Mutating a minibinder against molybdopterin adenylyltransferase

The starting design is a 72-residue minibinder that rests its second strand and second helix against the target, molybdopterin adenylyltransferase.

Target sequence: MKIGVVTVSDRASRGEYEDLSGPAIEAWLKNAIVTPYETVKRVIPDGMASVRDTLIALCDDEACDLILTTGGTGPSPRDETTEAMHAVLHKELPGFGELMRRVSLEQTPTAILSRQTAGSRGKSFILNLPGKPASIAMTLQAVFPAIPYCLDLIGAGRIETDPAVVKAHRPG

Starting design: SDEEIEKVVDKVMEILEKAKEEGEEAVLDVVPFEYDGKKLKLVMLVGLDEFEDEEEAKNFIRNYVKLIIRNN

Predicted structure:
Amino acid sequence: MKIGVVTVSDRASRGEYEDLSGPAIEAWLKNAIVTPYETVKRVIPDGMASVRDTLIALCDDEACDLILTTGGTGPSPRDETTEAMHAVLHKELPGFGELMRRVSLEQTPTAILSRQTAGSRGKSFILNLPGKPASIAMTLQAVFPAIPYCLDLIGAGRIETDPAVVKAHRPG
Amino acid sequence: SDEEIEKVVDKVMEILEKAKEEGEEAVLDVVPFEYDGKKLKLVMLVGLDEFEDEEEAKNFIRNYVKLIIRNN
Repeated sequence: MKIGVVTVSDRASRGEYEDLSGPAIEAWLKNAIVTPYETVKRVIPDGMASVRDTLIALCDDEACDLILTTGGTGPSPRDETTEAMHAVLHKELPGFGELMRRVSLEQTPTAILSRQTAGSRGKSFILNLPGKPASIAMTLQAVFPAIPYCLDLIGAGRIETDPAVVKAHRPG
Repeated sequence: SDEEIEKVVDKVMEILEKAKEEGEEAVLDVVPFEYDGKKLKLVMLVGLDEFEDEEEAKNFIRNYVKLIIRNN
């Protein structure tokens, strides 16, 4: 099991501010997943080419089973993570973005601005997460029940979870 | 029950308030709780500075706790 964690931020990639989003993803996974896994961590600038090339390398070269991104899914000019996703994904699963927005809208009306999505490329699953650490935990809590079964269906590695944190849902 | 949920909210708020008093921007914690006989865990990396006020923080935690309960 190999999990990519990608922070997409011009400022974080230049060291202009401390990335707390990547660590939030890693901390949640460490407590939710009981299956042994290794992490491949990247902090990259915004922009289509940066995100696209990183995602392709993590899928095709690193063979990550699961890739979690944070940043670049808003409407700002430098926000191009969603465009990179459309270039990279073989199959899009927009229901993940829909559920994450639904949950986030209970907290803030500006969640409507998010262009988060998810999907598969070969045997890799890619999920966009929001940028704020608190939002990362809540949205992972919302969508992660479906992720282990999704990995099974695409032929990726198997994930088992701690059901006290999150129960994986596998229909019979 | 709503009382069980509010106990968890208060417990998490106490952790966050203590961390703020100690000057920490964010707290990584795993908060165990019980609901309807089930033993559950809330995993968070969050600080009070992410929220405009105490009520916003409480509402966030309440919704997160409800989501854990609903999905488990």

Along the binder's strand, K41 forms a salt bridge with target D162, V43 lies against target W28, N31 and V165, and L45 covers target P23 and A24. In the following loop, E50 hydrogen bonds to the backbone of target A134. The binder's helix sets F60, Y64 and L67 around target M138, while its last residues, N71 and N72, hydrogen bond to the target backbone.

All structures and outcomes here are computed, not measured. Each design mutates the template, meaning the best binder design so far.

1. Q: What is the expected effect of E50->Q + N59->L + N72->E on binding? A: It is expected to diminish binding greatly. In the template, E50 and N72 both hydrogen bond to the target backbone, while N59 only grazes the target. The variant cannot be placed reliably, so its contacts are unknown and no single mutation can be blamed.

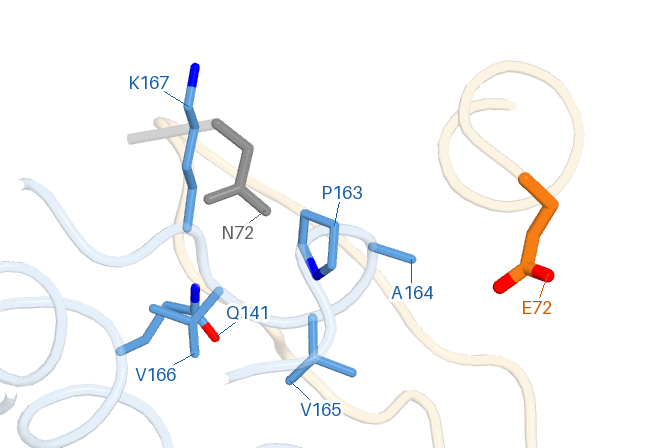
N72->E, overlaid on the template's pose, with the old side chain gray, the new one orange, and target residues including P163, V165 and K167 blue. The close-ups each come from a single predicted structure, whose polar contacts are dashed; the discussion ignores those that don't recur across predictions.

2. Q: Up, down or flat: predicted binding after V43->H + E50->W + F60->V? A: Far down. H43 keeps the valine's neighbours, but W50 loses the hydrogen bond to target A134. V60 gains a backbone hydrogen bond to target Q107 yet no longer reaches target A134 or M138. Either loss could matter, as could a polar ring at position 43.

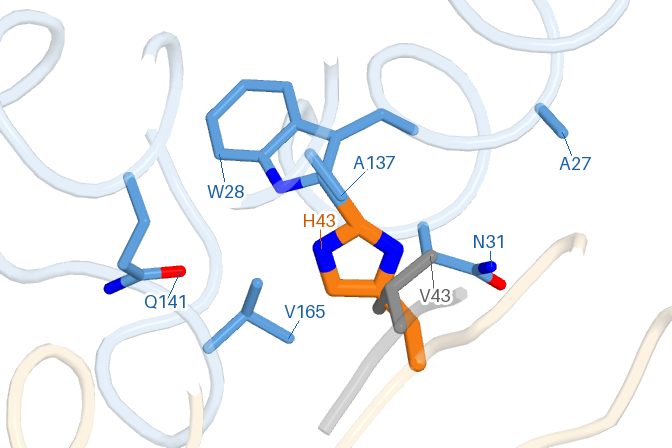
V43->H beside target W28, N31 and V165.

3. Q: Is the L45->H version predicted to be a better binder than the template? A: No, they are on par, and the template stays. Histidine rests on target P23 and A24 just as leucine does, which suggests that this spot tolerates some polarity.

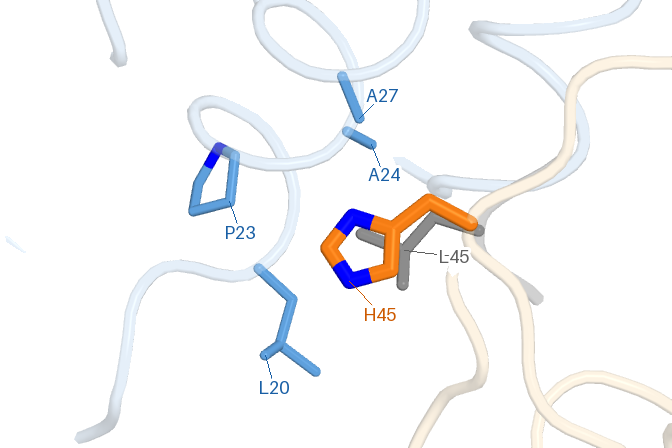
L45->H with target L20, P23, A24 and A27.

4. Q: Is the E50->I variant modelled to bind more tightly than the template? A: No, much less tightly. Isoleucine still touches target A134 but loses the hydrogen bond and the contact with target P133, and some strand contacts also lapse. These target residues begin a helix, where free backbone NH groups typically welcome a carboxylate. That probably explains why a hydrocarbon is a poor substitute.

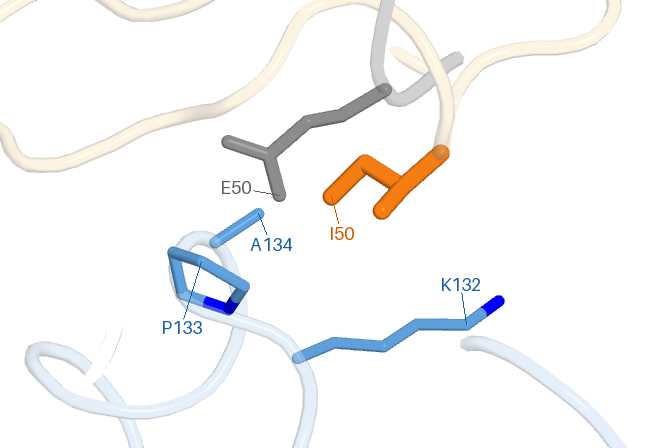
E50->I next to target K132, P133 and A134.

5. Q: How is V46->A expected to affect binding? A: It is expected to enhance binding, and this design becomes the template. Alanine keeps the valine's contact with target A134. Elsewhere, binder E25 meets target L20 and binder V30 leaves target N31. The smaller side chain may let the strand settle more comfortably, though the contacts give no clear reason.

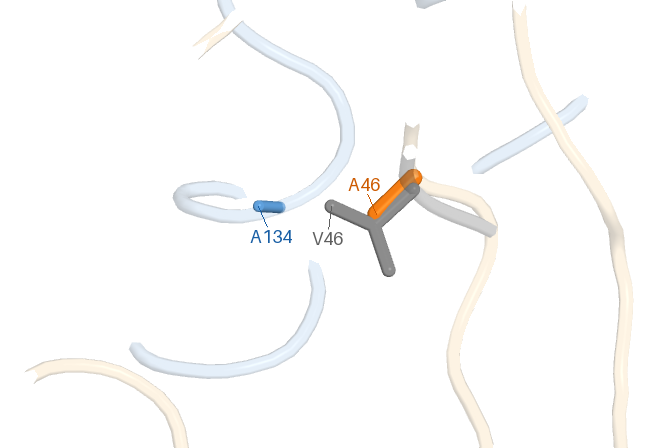
V46->A beside target A134.

6. Q: Does predicted binding go up, down or stay flat after K41->L? A: Down. Leucine preserves the main-chain hydrogen bond with target A164 and the packing against target A164 and V165, but it cannot form the salt bridge with target D162. The missing charge pair is the likeliest cause, although binder L40 and N72 also lose contacts with that target loop.

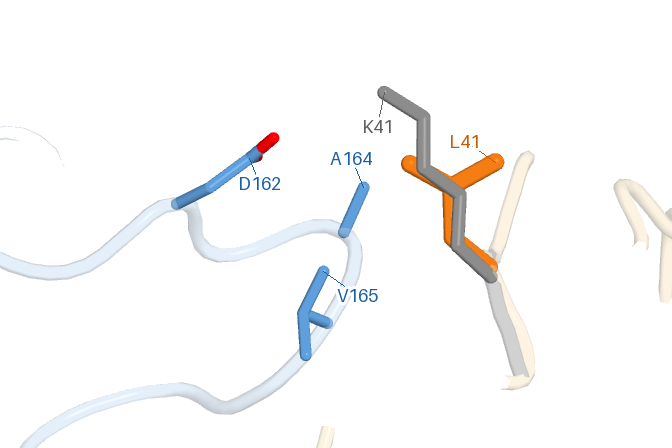
K41->L with target D162, A164 and V165.

7. Q: Does E50->L + F51->K + N59->S make a better predicted binder than the template? A: No, a poorer one. L50 only brushes target A134, where glutamate makes a hydrogen bond. K51 gains a hydrogen bond to the backbone of target Q107, and position 59 remains marginal. The new bond apparently does not make up for the lost one, though the mutations are not separated here.

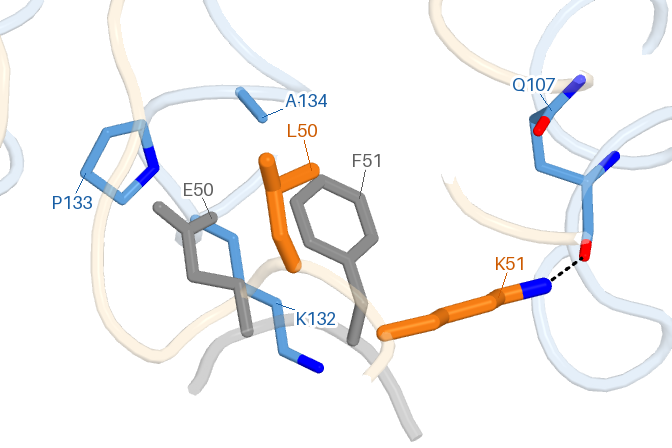
E50->L + F51->K near target Q107, K132, P133 and A134.

8. Q: Is the E21->R + L45->F variant predicted to bind more tightly than the template? A: Yes, more tightly, and both mutations are carried forward. In the template L45 lies against only target A24, whereas F45 spreads across target P23, A24 and A27. A broad ring plausibly suits this patch of small nonpolar side chains. Binder position 21 has no lasting target contact before or after, but a contribution from it cannot be excluded.

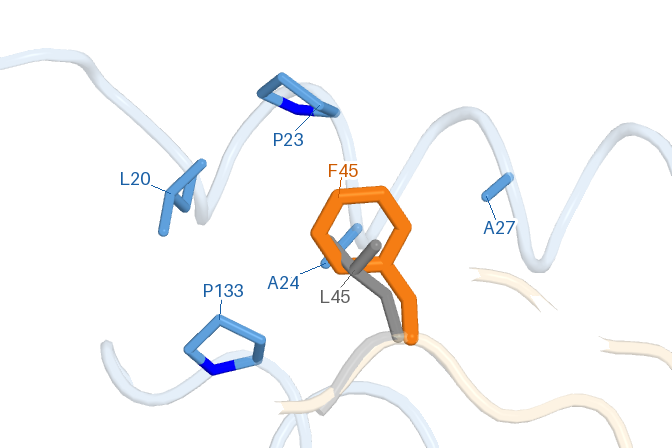
L45->F with target L20, P23, A24 and A27.

9. Q: What effect on binding is expected from K41->I + E50->K? A: A large drop is expected. I41 keeps the main-chain hydrogen bond and packing but gives up the salt bridge with target D162. K50 loses the glutamate's hold on target P133 and A134. A positive charge is probably unwelcome at the start of that helix, next to target K132.

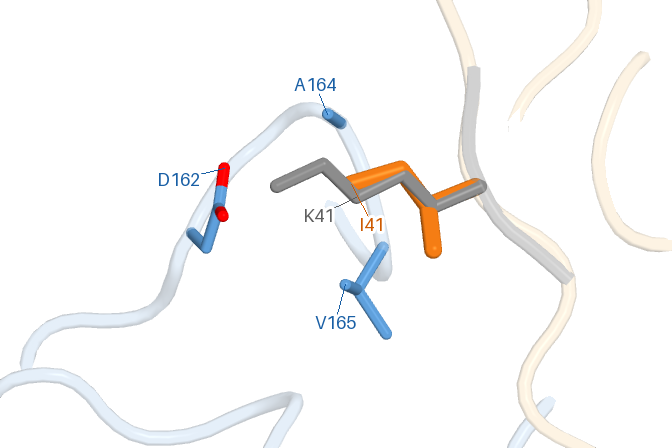
K41->I beside target D162, A164 and V165.

10. Q: Up, down or flat: computed binding after V30->I + D36->K + Y64->F? A: Up, and all three mutations join the template. F64 keeps the tyrosine's contacts with target A137, M138 and Q141, so the hydroxyl seems dispensable. I30 draws back from target N31, and position 36 has no steady contact in either form. Binder M44 now meets target A134 and A137, while binder N72 loses backbone hydrogen bonds. Better nonpolar packing may explain the gain, but no one mutation can take the credit.

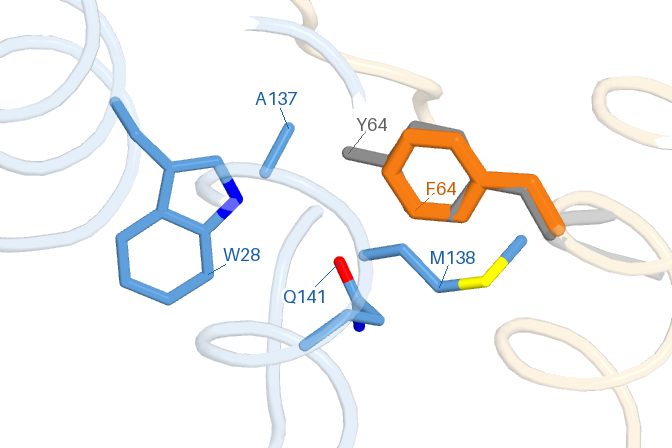
Y64->F among target W28, A137, M138 and Q141.

11. Q: Is the K41->L + N71->D version expected to be a better binder than the template? A: No, a far poorer one. It has no dependable pose from which to read contacts. Leucine cannot keep the salt bridge with target D162, and aspartate lacks the amide with which N71 probably donates its hydrogen bond to the backbone of target Q141.

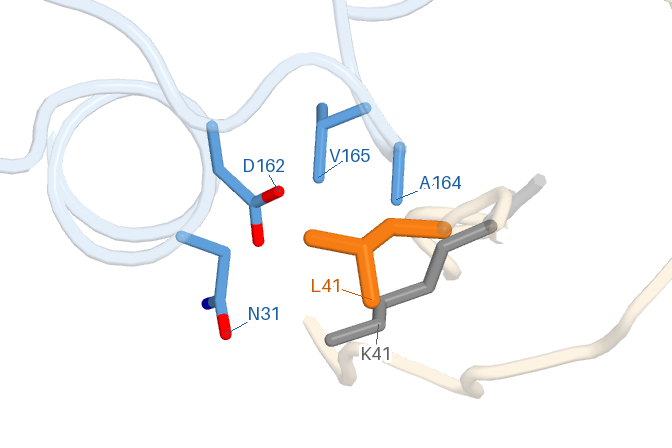
K41->L, overlaid on the template's pose, near target D162, A164 and V165.

12. Q: In the prediction, does the L28->S + K39->A + F64->N variant bind more tightly than the template? A: No, far less tightly. Binder positions 28 and 39 hardly reach the target before or after. N64 keeps target M138 but lets go of target A137 and Q141, and binder M44 loses its packing too. Replacing a central aromatic ring with a small polar group is the most plausible cause.

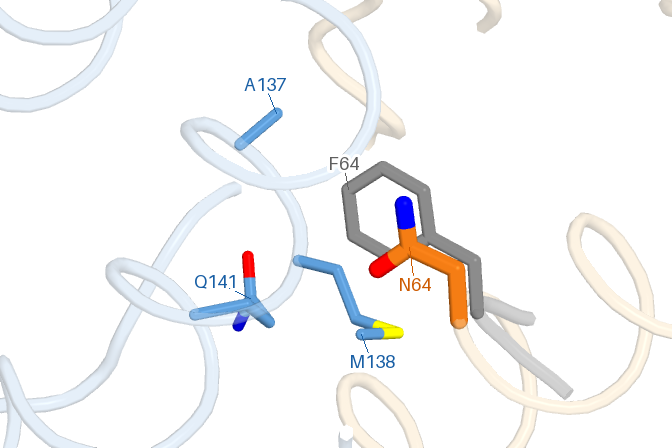
F64->N with target A137, M138 and Q141.

13. Q: What is E25->W expected to do to binding? A: It is expected to diminish it. Tryptophan keeps the contact with target L20 and removes a negative charge close to target E18, which looks helpful, so the local contacts do not explain the result. Binder M44 does lose target A134 and A137, hinting at a shift in how the binder sits.

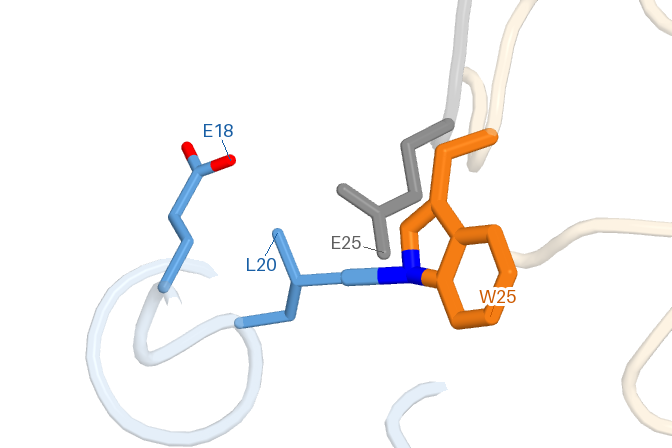
E25->W beside target E18 and L20.

14. Q: Is predicted binding up, down or flat after L28->G + K39->R + F60->K? A: Sharply down. F60 spans target Q107, A134, S135 and M138, whereas K60 retains only the first of these. G28 loses an already faint contact, and R39 stays peripheral. The lost aromatic packing probably matters, and glycine may also loosen the binder's first strand.

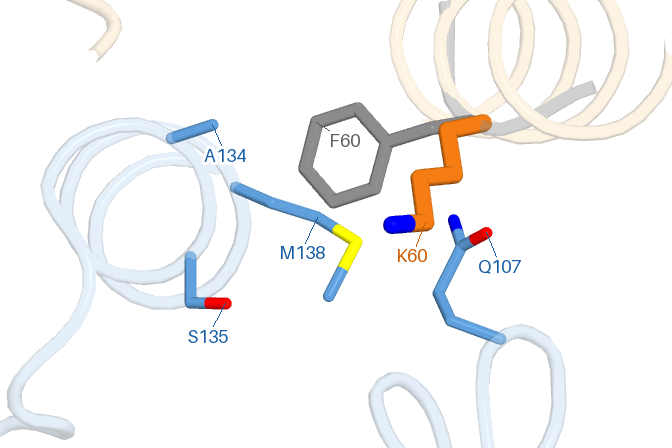
F60->K with target Q107, A134, S135 and M138.

15. Q: Is the L28->F version a better predicted binder than the template? A: No, it is a poorer one. Phenylalanine settles on target A27, which leucine only skims, and binder F45 gains a main-chain hydrogen bond with target A134. However, binder M44 comes away from target A134 and A137. The added bulk may nudge the binder into a less favorable fit.

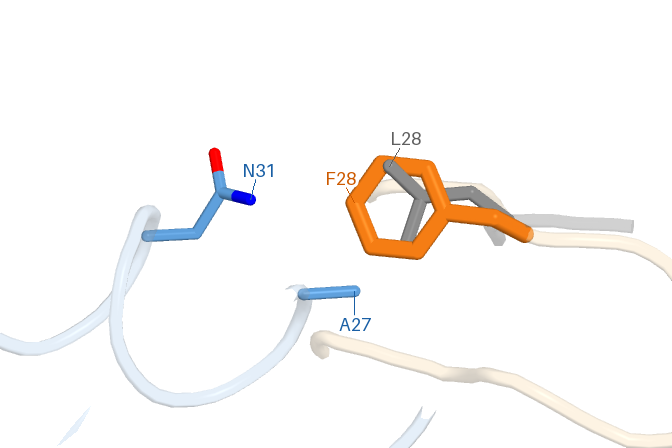
L28->F next to target A27 and N31.

16. Q: Is the A26->V + K41->M + L67->S variant expected to bind more tightly than the template? A: No, much less tightly. Its placement on the target is too uncertain to give contacts. In the template, A26 scarcely meets target L20, K41 pairs with target D162, and L67 nestles against target M138, Q141 and A142. Methionine has no charge and serine is small and polar, so both the pairing and the packing are probably compromised.

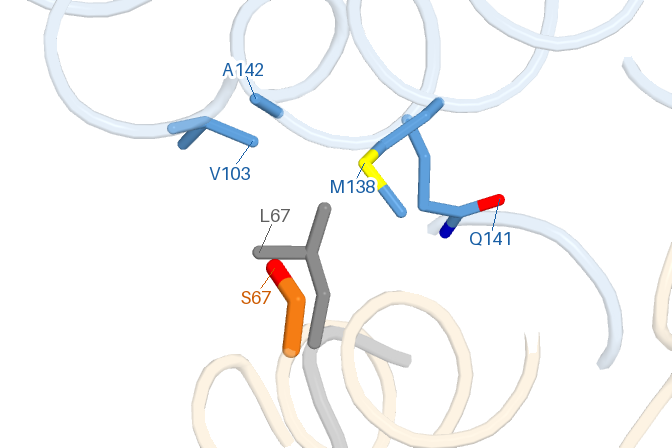
L67->S, overlaid on the template's pose, with target V103, M138, Q141 and A142.

17. Q: What is the expected effect of E50->I + N59->T + N72->F on binding? A: It is expected to weaken binding severely. No trustworthy pose emerges. N59 and N72 are only lightly engaged in the template, whereas E50 hydrogen bonds to target A134. E50->I alone is very costly in design 4, so it may be enough to account for this result.

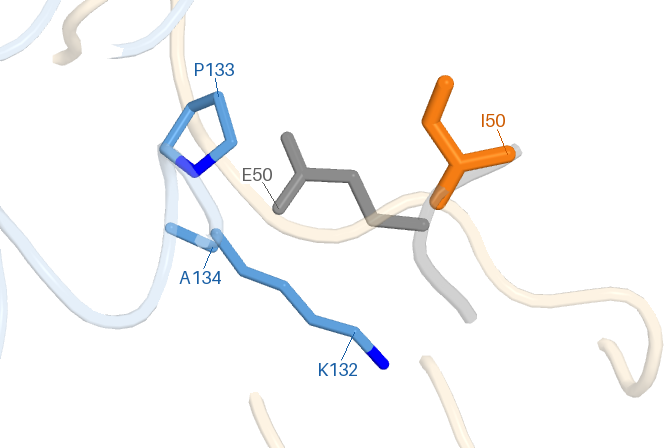
E50->I, overlaid on the template's pose, beside target K132, P133 and A134.

18. Q: Up, down or flat: modelled binding after I30->Q + F51->I + N72->E? A: Far down. Q30 gains a hydrogen bond to target N31, I51 loses a slight contact with target A134, and E72 stays at the fringe. Elsewhere, binder E25 leaves target L20 and binder M44 leaves target A134. These modest changes do not readily explain so large a fall.

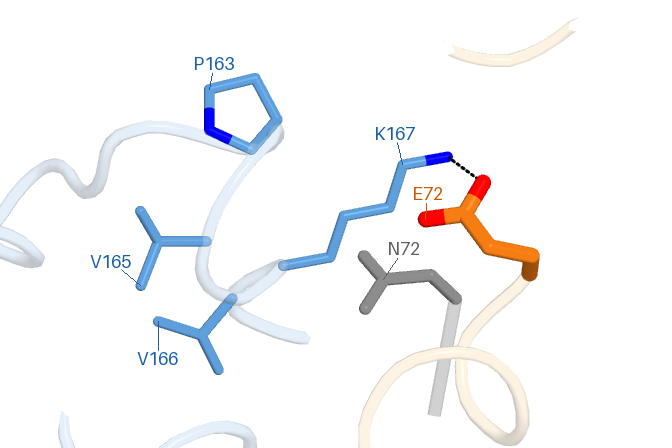
N72->E near target P163, V165, V166 and K167.

The best design overall is design 10, which carries E21->R + V30->I + D36->K + L45->F + V46->A + Y64->F. It is predicted to bind far better than the starting design, and its interface is modelled with confidence.

Final design: SDEEIEKVVDKVMEILEKAKREGEEAVLDIVPFEYKGKKLKLVMFAGLDEFEDEEEAKNFIRNFVKLIIRNN

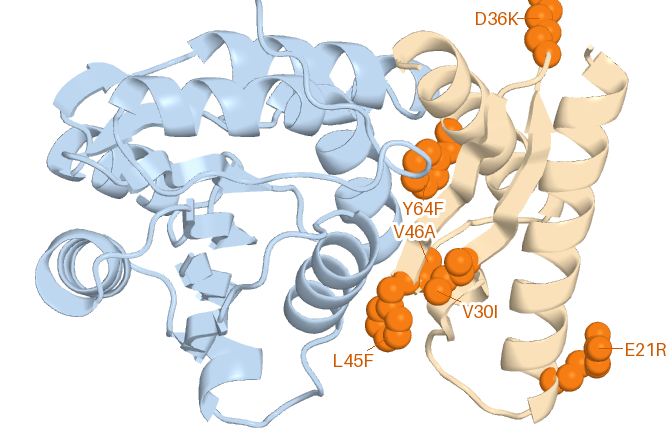
The whole final complex, with the target pale blue, the binder pale orange and the side chains that differ from the start as orange spheres.

For this target, the predictions favor a nonpolar core held by two charged anchors. The anchors are a lysine at binder position 41, pairing with target D162, and a glutamate at 50, accepting a hydrogen bond from the backbone of target A134. The core has phenylalanines at binder positions 60 and 64 and a leucine at 67 around target M138, with binder I68 and N71 engaging target Q141, although the evidence here comes from contacts and combined mutations. On the binder's strand, the favored pattern is valine at 43, methionine at 44 lying against target A134 and A137, a broad nonpolar ring at 45 and a small alanine at 46.

The predictions disfavor replacing either anchor, even with a side chain that still touches the target, and designs with smaller or polar residues at binder positions 60, 64 or 67 fare badly. They also argue against large aromatics at the binder's edge positions 25 and 28, where a contact kept or gained comes with lost packing nearer the centre.